# Nanobody variants against a globin domain-containing protein

The target was a globin domain-containing protein.

Target sequence: MSLNVEVLEQSFQQVKPRASEFVTSFYDHLFIAHPEVKPLFANIDMARQHKMLLNALVLVVENLRKPEVLGQALKGLGARHVGYGASPQHYGAVGEALLVTFEEYLQQDWTPEVKQAWLGAFEVIEAEMLQGAGEVPSIA

Starting nanobody, numbered sequentially along the chain: QLQLVESGGGLVQAGGSLRLSCTASGSVRISGWFRQGPGKEREFVAVIFARTGFAYYVDSVKGRFTISRDNAKNTLYLQMNSLKSEDTAVYYCAASGEGGGYKLYWGKGTRVTVSS

All structures and binding outcomes below were predicted by computer rather than measured.

## K103E

With K103E, recognition of the target was predicted to continue essentially unaltered. Lysine and glutamate each only grazed target K38, which may be why reversing the charge mattered little. Binder F34 and F44 lost their packing against target P35 and A33, respectively, at no evident cost. The starting design remained the running best.

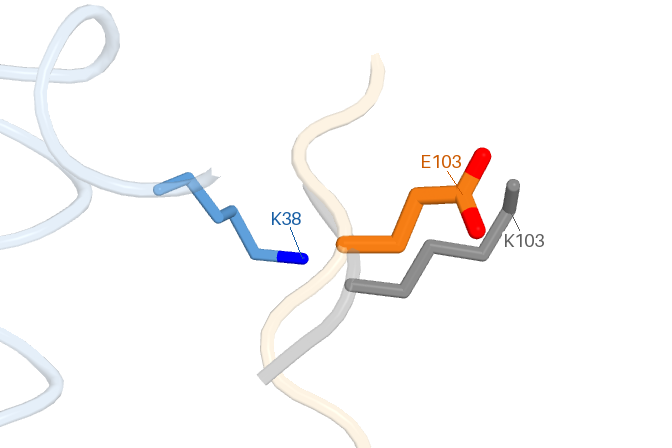
K103E beside target K38, with the old side chain in gray, the new one in orange and the target in blue. In every panel, a dashed line is a polar contact in that particular model; the discussion ignores those that don't recur across predictions.

## R29H

Benchmarked against the running best, the R29H variant ranked lower for predicted binding. Binder R29 had rested against target D28 and formed a salt bridge with it. The variant could not be placed reliably, but histidine, shorter and mostly neutral, was probably a poorer partner for that carboxylate.

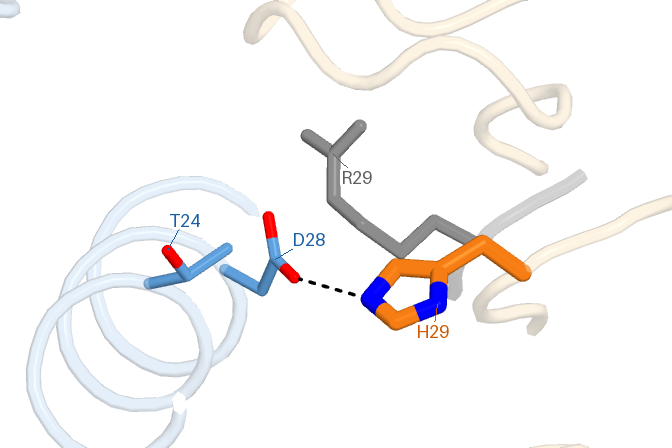
R29H with target T24 and D28.

## Y102L

Variant Y102L behaved as a compromised binder in the predictions. Binder Y102 had lain against target T24, Y27, D28, F31, M46 and H50, and hydrogen-bonded to H50. The leucine variant's placement was uncertain. Its smaller side chain presumably could not replace the broad ring and its hydroxyl.

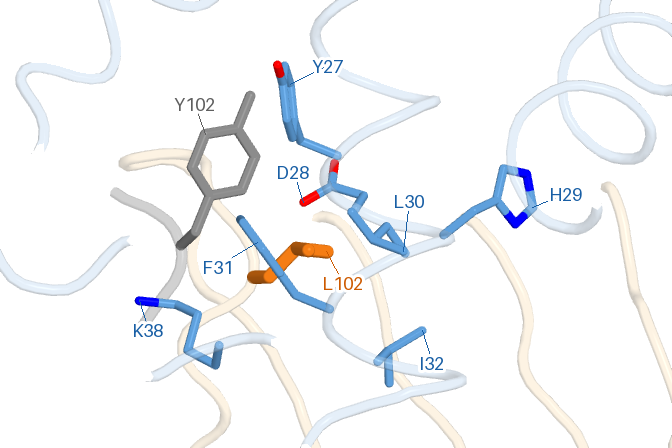
Y102L laid onto the earlier design's pose, with target residues including Y27, D28, F31 and K38.

## V47M

V47M left predicted affinity diminished versus the running best. Binder V47 had made a hydrophobic contact with target I32. No dependable arrangement emerged for the variant, so it is only an inference that the long, flexible methionine fitted less well than the compact valine.

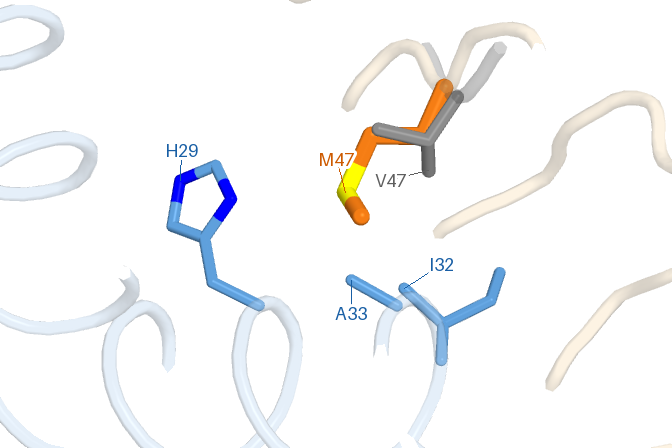
V47M with target H29, I32 and A33.

## Y102G

The computed affinity of the Y102G variant, set against the running best, came out behind. Glycine removed the side chain that had reached target Y27, F31, M46 and H50. The resulting complex was too uncertain to interpret, although lost packing and hydrogen bonding were the likely cause.

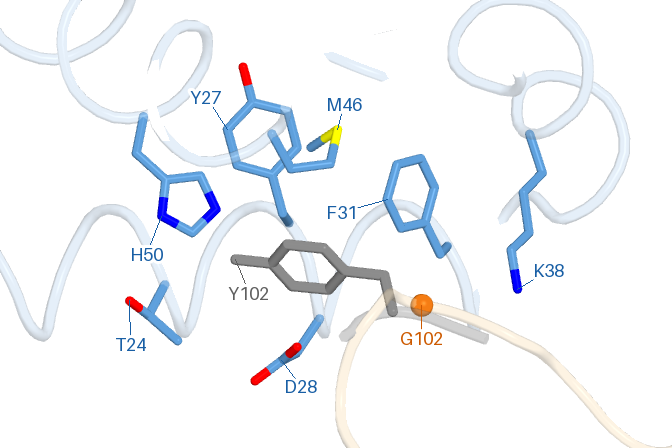
Y102G with target residues including Y27, F31, M46 and H50.

## S31L

Predicted affinity following S31L turned out higher, and this variant became the running best. Leucine, like serine, only brushed target I32, so direct contacts did not explain the gain. Elsewhere, binder Y56 replaced F54 against target H29, while binder F34 lost its packing with target P35 and binder F49 with target D28. The leucine may have subtly changed how the nanobody sat.

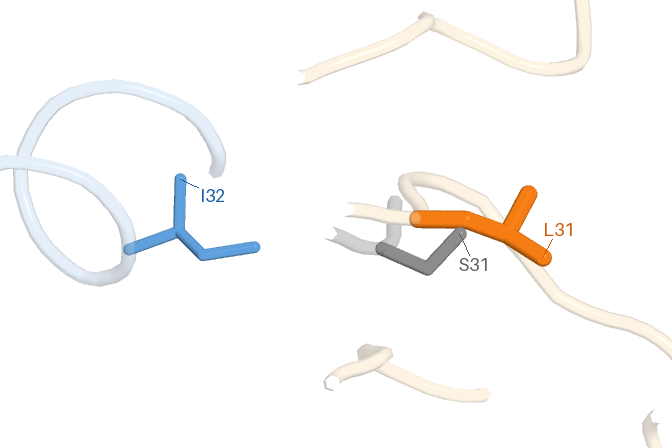
S31L beside target I32.

## L31F

With L31F, recognition of the target was expected to deteriorate, and leucine was kept. Both side chains made only marginal contact with target I32, leaving the reason unclear. A larger hydrophobic residue at binder position 31 was evidently no advantage.

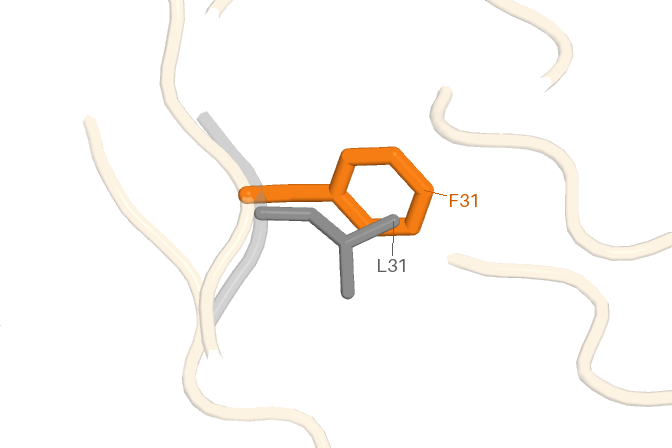
L31F on the binder, with no target residue near enough to be drawn.

## Y102G

Benchmarked against the running best, which now carried S31L, the Y102G variant ranked far lower for predicted binding. Here the tyrosine had contacted target Y27, D28, F31, M46 and H50, with a hydrogen bond to H50 and another from its backbone to target K38. Glycine again gave no trustworthy placement, consistent with the tyrosine acting as an anchor.

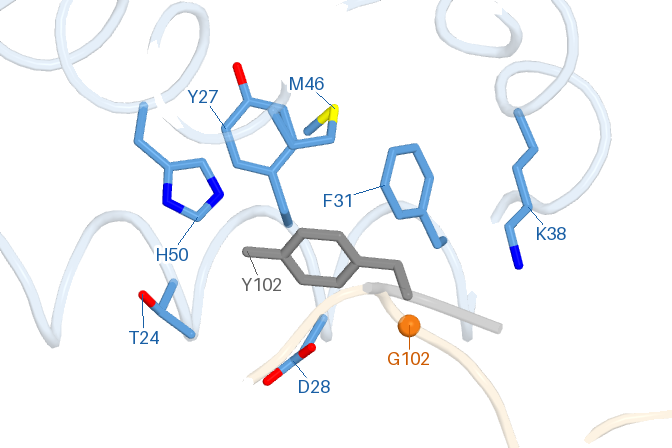
Y102G with target residues including Y27, F31, K38 and H50.

## S96I

Variant S96I was modelled as an improved binder, making S31L + S96I the running best. Serine had scarcely reached target D28, whereas isoleucine packed against it. Binder R29 gained contact with target T24, binder A94 met target I32, and binder R51 formed a salt bridge with target E21, although binder F54 lost its packing with target V100. The larger side chain plausibly filled spare room beside the aspartate.

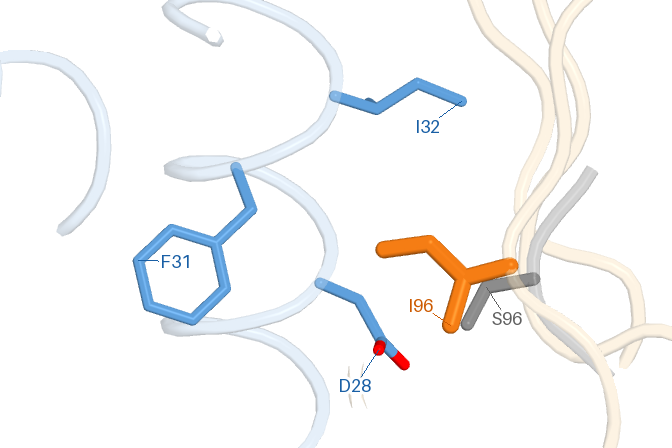
S96I with target D28, F31 and I32.

## I30H

I30H left predicted affinity greatly diminished versus the running best. Binder I30 had packed against both D28 and I32 of the target. Histidine kept the D28 contact and added a hydrogen bond to it, but lost I32, and binder R51 stopped packing against target E21. The new polar bond apparently could not make up for the isoleucine's close hydrophobic fit.

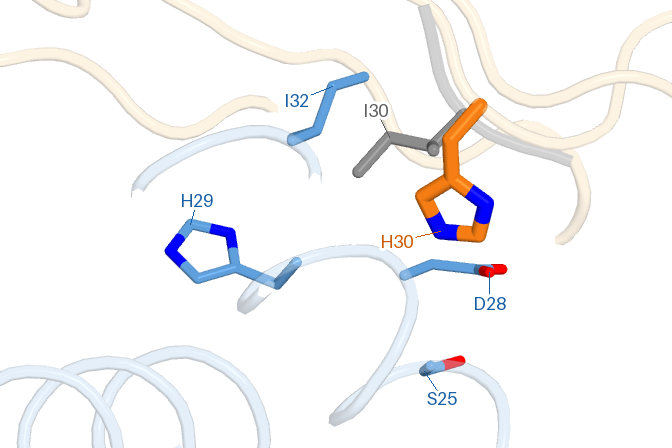
I30H with target S25, D28, H29 and I32.

## F49L

The computed affinity of the F49L variant came out about even with the running best, and the mutation was not carried forward. Leucine kept phenylalanine's contacts with target H29 and E104 but gave up S25. Binder I30 and F54 gained packing with target H29, and binder F34 with target A33, while binder R29 and R51 let go of target T24 and E21, respectively. An aromatic ring seemed dispensable here.

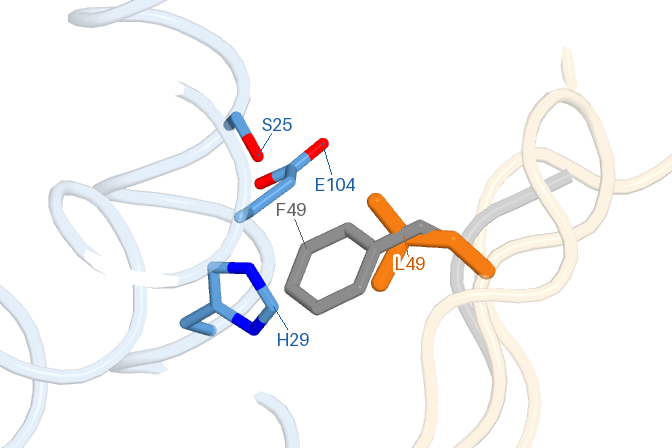
F49L with target S25, H29 and E104.

## Y102F

Predicted affinity following Y102F turned out lower. Phenylalanine preserved the packing against target Y27, D28, F31 and M46 and the backbone hydrogen bond to target K38, but could not hydrogen-bond to target H50. Because the two side chains differ only by a hydroxyl, this pointed to a contribution from that bond.

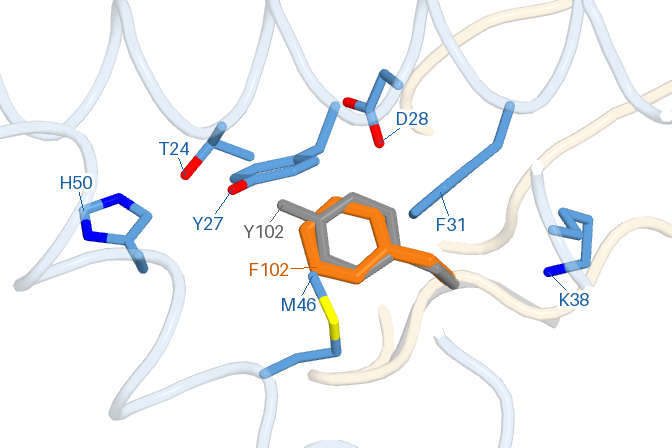
Y102F with target residues including Y27, F31, M46 and H50.

## K103E

When K103E was added to S31L + S96I, predicted recognition stayed about the same, and lysine was retained. Either residue again made only glancing contact with target K38. An opposite charge near that lysine seemed to offer little without a salt bridge forming.

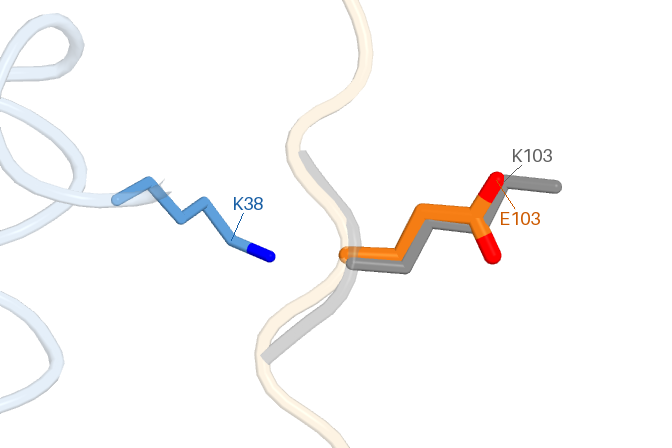
K103E beside target K38.

## I30L

Benchmarked against the running best, the I30L variant ranked far lower for predicted binding. Leucine still lay against target D28 and I32, and binder F54 even regained target V100, so the contacts did not account for the drop. Taken with I30H, the result suggested that this position depended on isoleucine's β-branched shape.

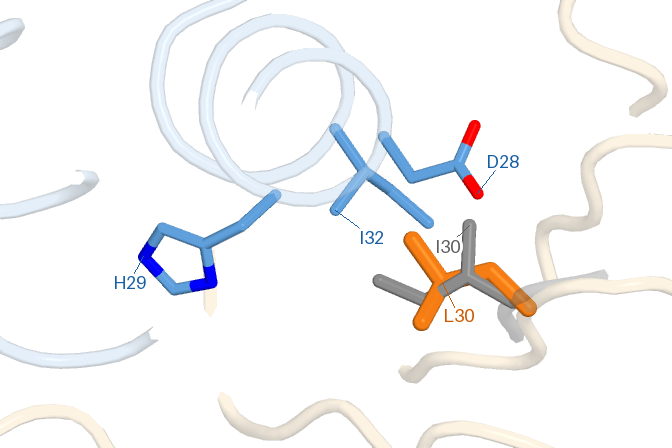
I30L with target D28, H29 and I32.

## F54N

Variant F54N behaved as a severely compromised binder in the predictions. Binder F54 had lain across target E103 and E104, whereas asparagine only skimmed target E104 and Q107. Binder R51 also left target E21 for a salt bridge with E104. The ring probably covered the glutamates' nonpolar stems in a way that a small amide could not.

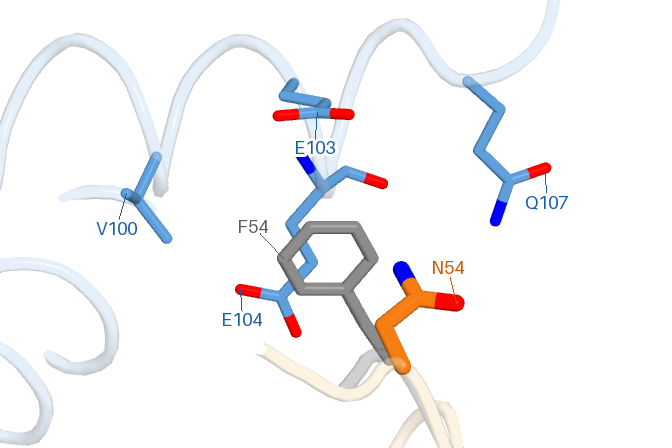
F54N with target V100, E103, E104 and Q107.

## F49R

F49R improved predicted affinity over the running best and was carried forward. Phenylalanine had packed against target S25, H29 and E104. Arginine packed against target S25 and D28, hydrogen-bonded to S25 and formed salt bridges with D28 and E104. Its long, positively charged side chain likely suited these acidic surroundings better than phenylalanine or leucine.

Nearby, binder F54 gained target H29 and V100, and binder Y56 gained target E103. Binder T52 lost its hydrogen bond and packing with target E104, and binder R51 its packing with target E21.

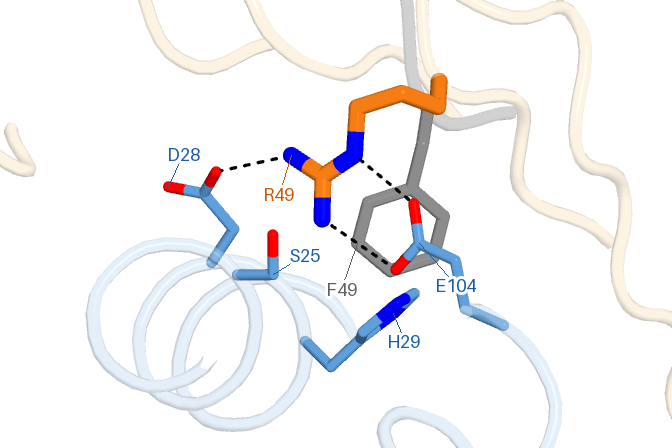
F49R with target S25, D28, H29 and E104.

## Y102N

The computed affinity of the Y102N variant, set against the new running best, came out behind. Asparagine kept the contact with target F31 and the backbone hydrogen bond to target K38, but lost target Y27, D28, M46 and H50. Although able to form hydrogen bonds, it was apparently too short to span the tyrosine's site.

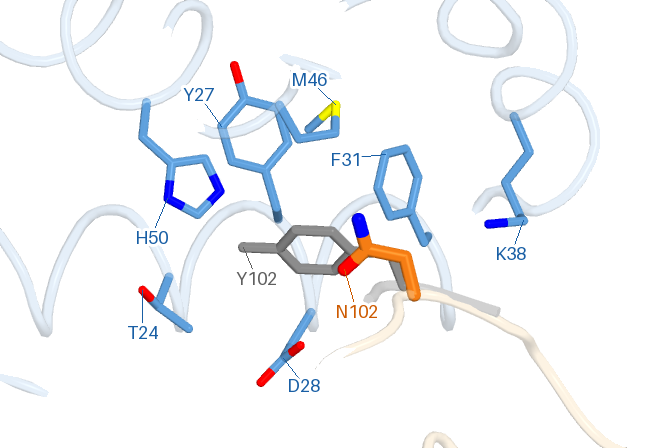
Y102N with target residues including Y27, F31, K38 and H50.

## Final design and target preferences

The best design overall was S31L + F49R + S96I, which ranked far above the start for predicted binding and had a confidently modelled interface.

Final sequence: QLQLVESGGGLVQAGGSLRLSCTASGSVRILGWFRQGPGKEREFVAVIRARTGFAYYVDSVKGRFTISRDNAKNTLYLQMNSLKSEDTAVYYCAAIGEGGGYKLYWGKGTRVTVSS

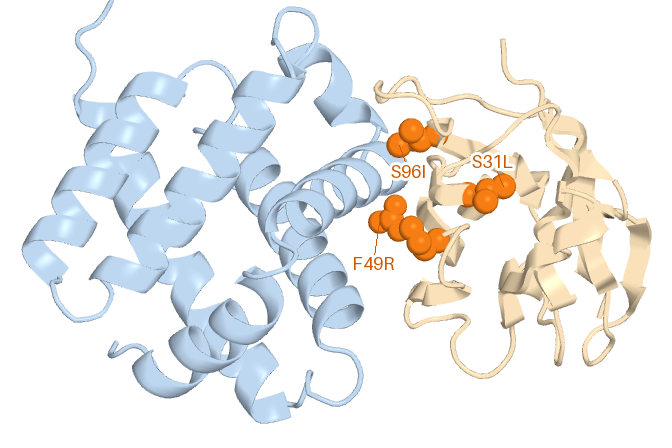
The final complex, with the target in pale blue, the binder in pale orange and the side chains of S31L + F49R + S96I as orange spheres.

The predictions favored a binder that surrounded target D28 with both charge and packing. Binder R29 and R49 supplied salt bridges, with R49 also reaching target E104, while binder I30 and I96 packed alongside. Target I32 was covered by hydrophobic binder residues I30, F34, V47 and L104. Aromatic side chains were preferred at binder position 102, where tyrosine combined broad packing with a hydrogen bond to target H50, and at position 54, where phenylalanine lay against target H29, V100, E103 and E104. Leucine was the best residue tried at binder position 31, despite little direct contact.

The predictions disfavored shrinking binder Y102 or removing its hydroxyl, replacing R29 with histidine, and putting methionine at 47 or phenylalanine at 31. The largest penalties came from I30H, I30L, F54N and, once S31L was present, Y102G. Reversing the charge at binder position 103 made little difference.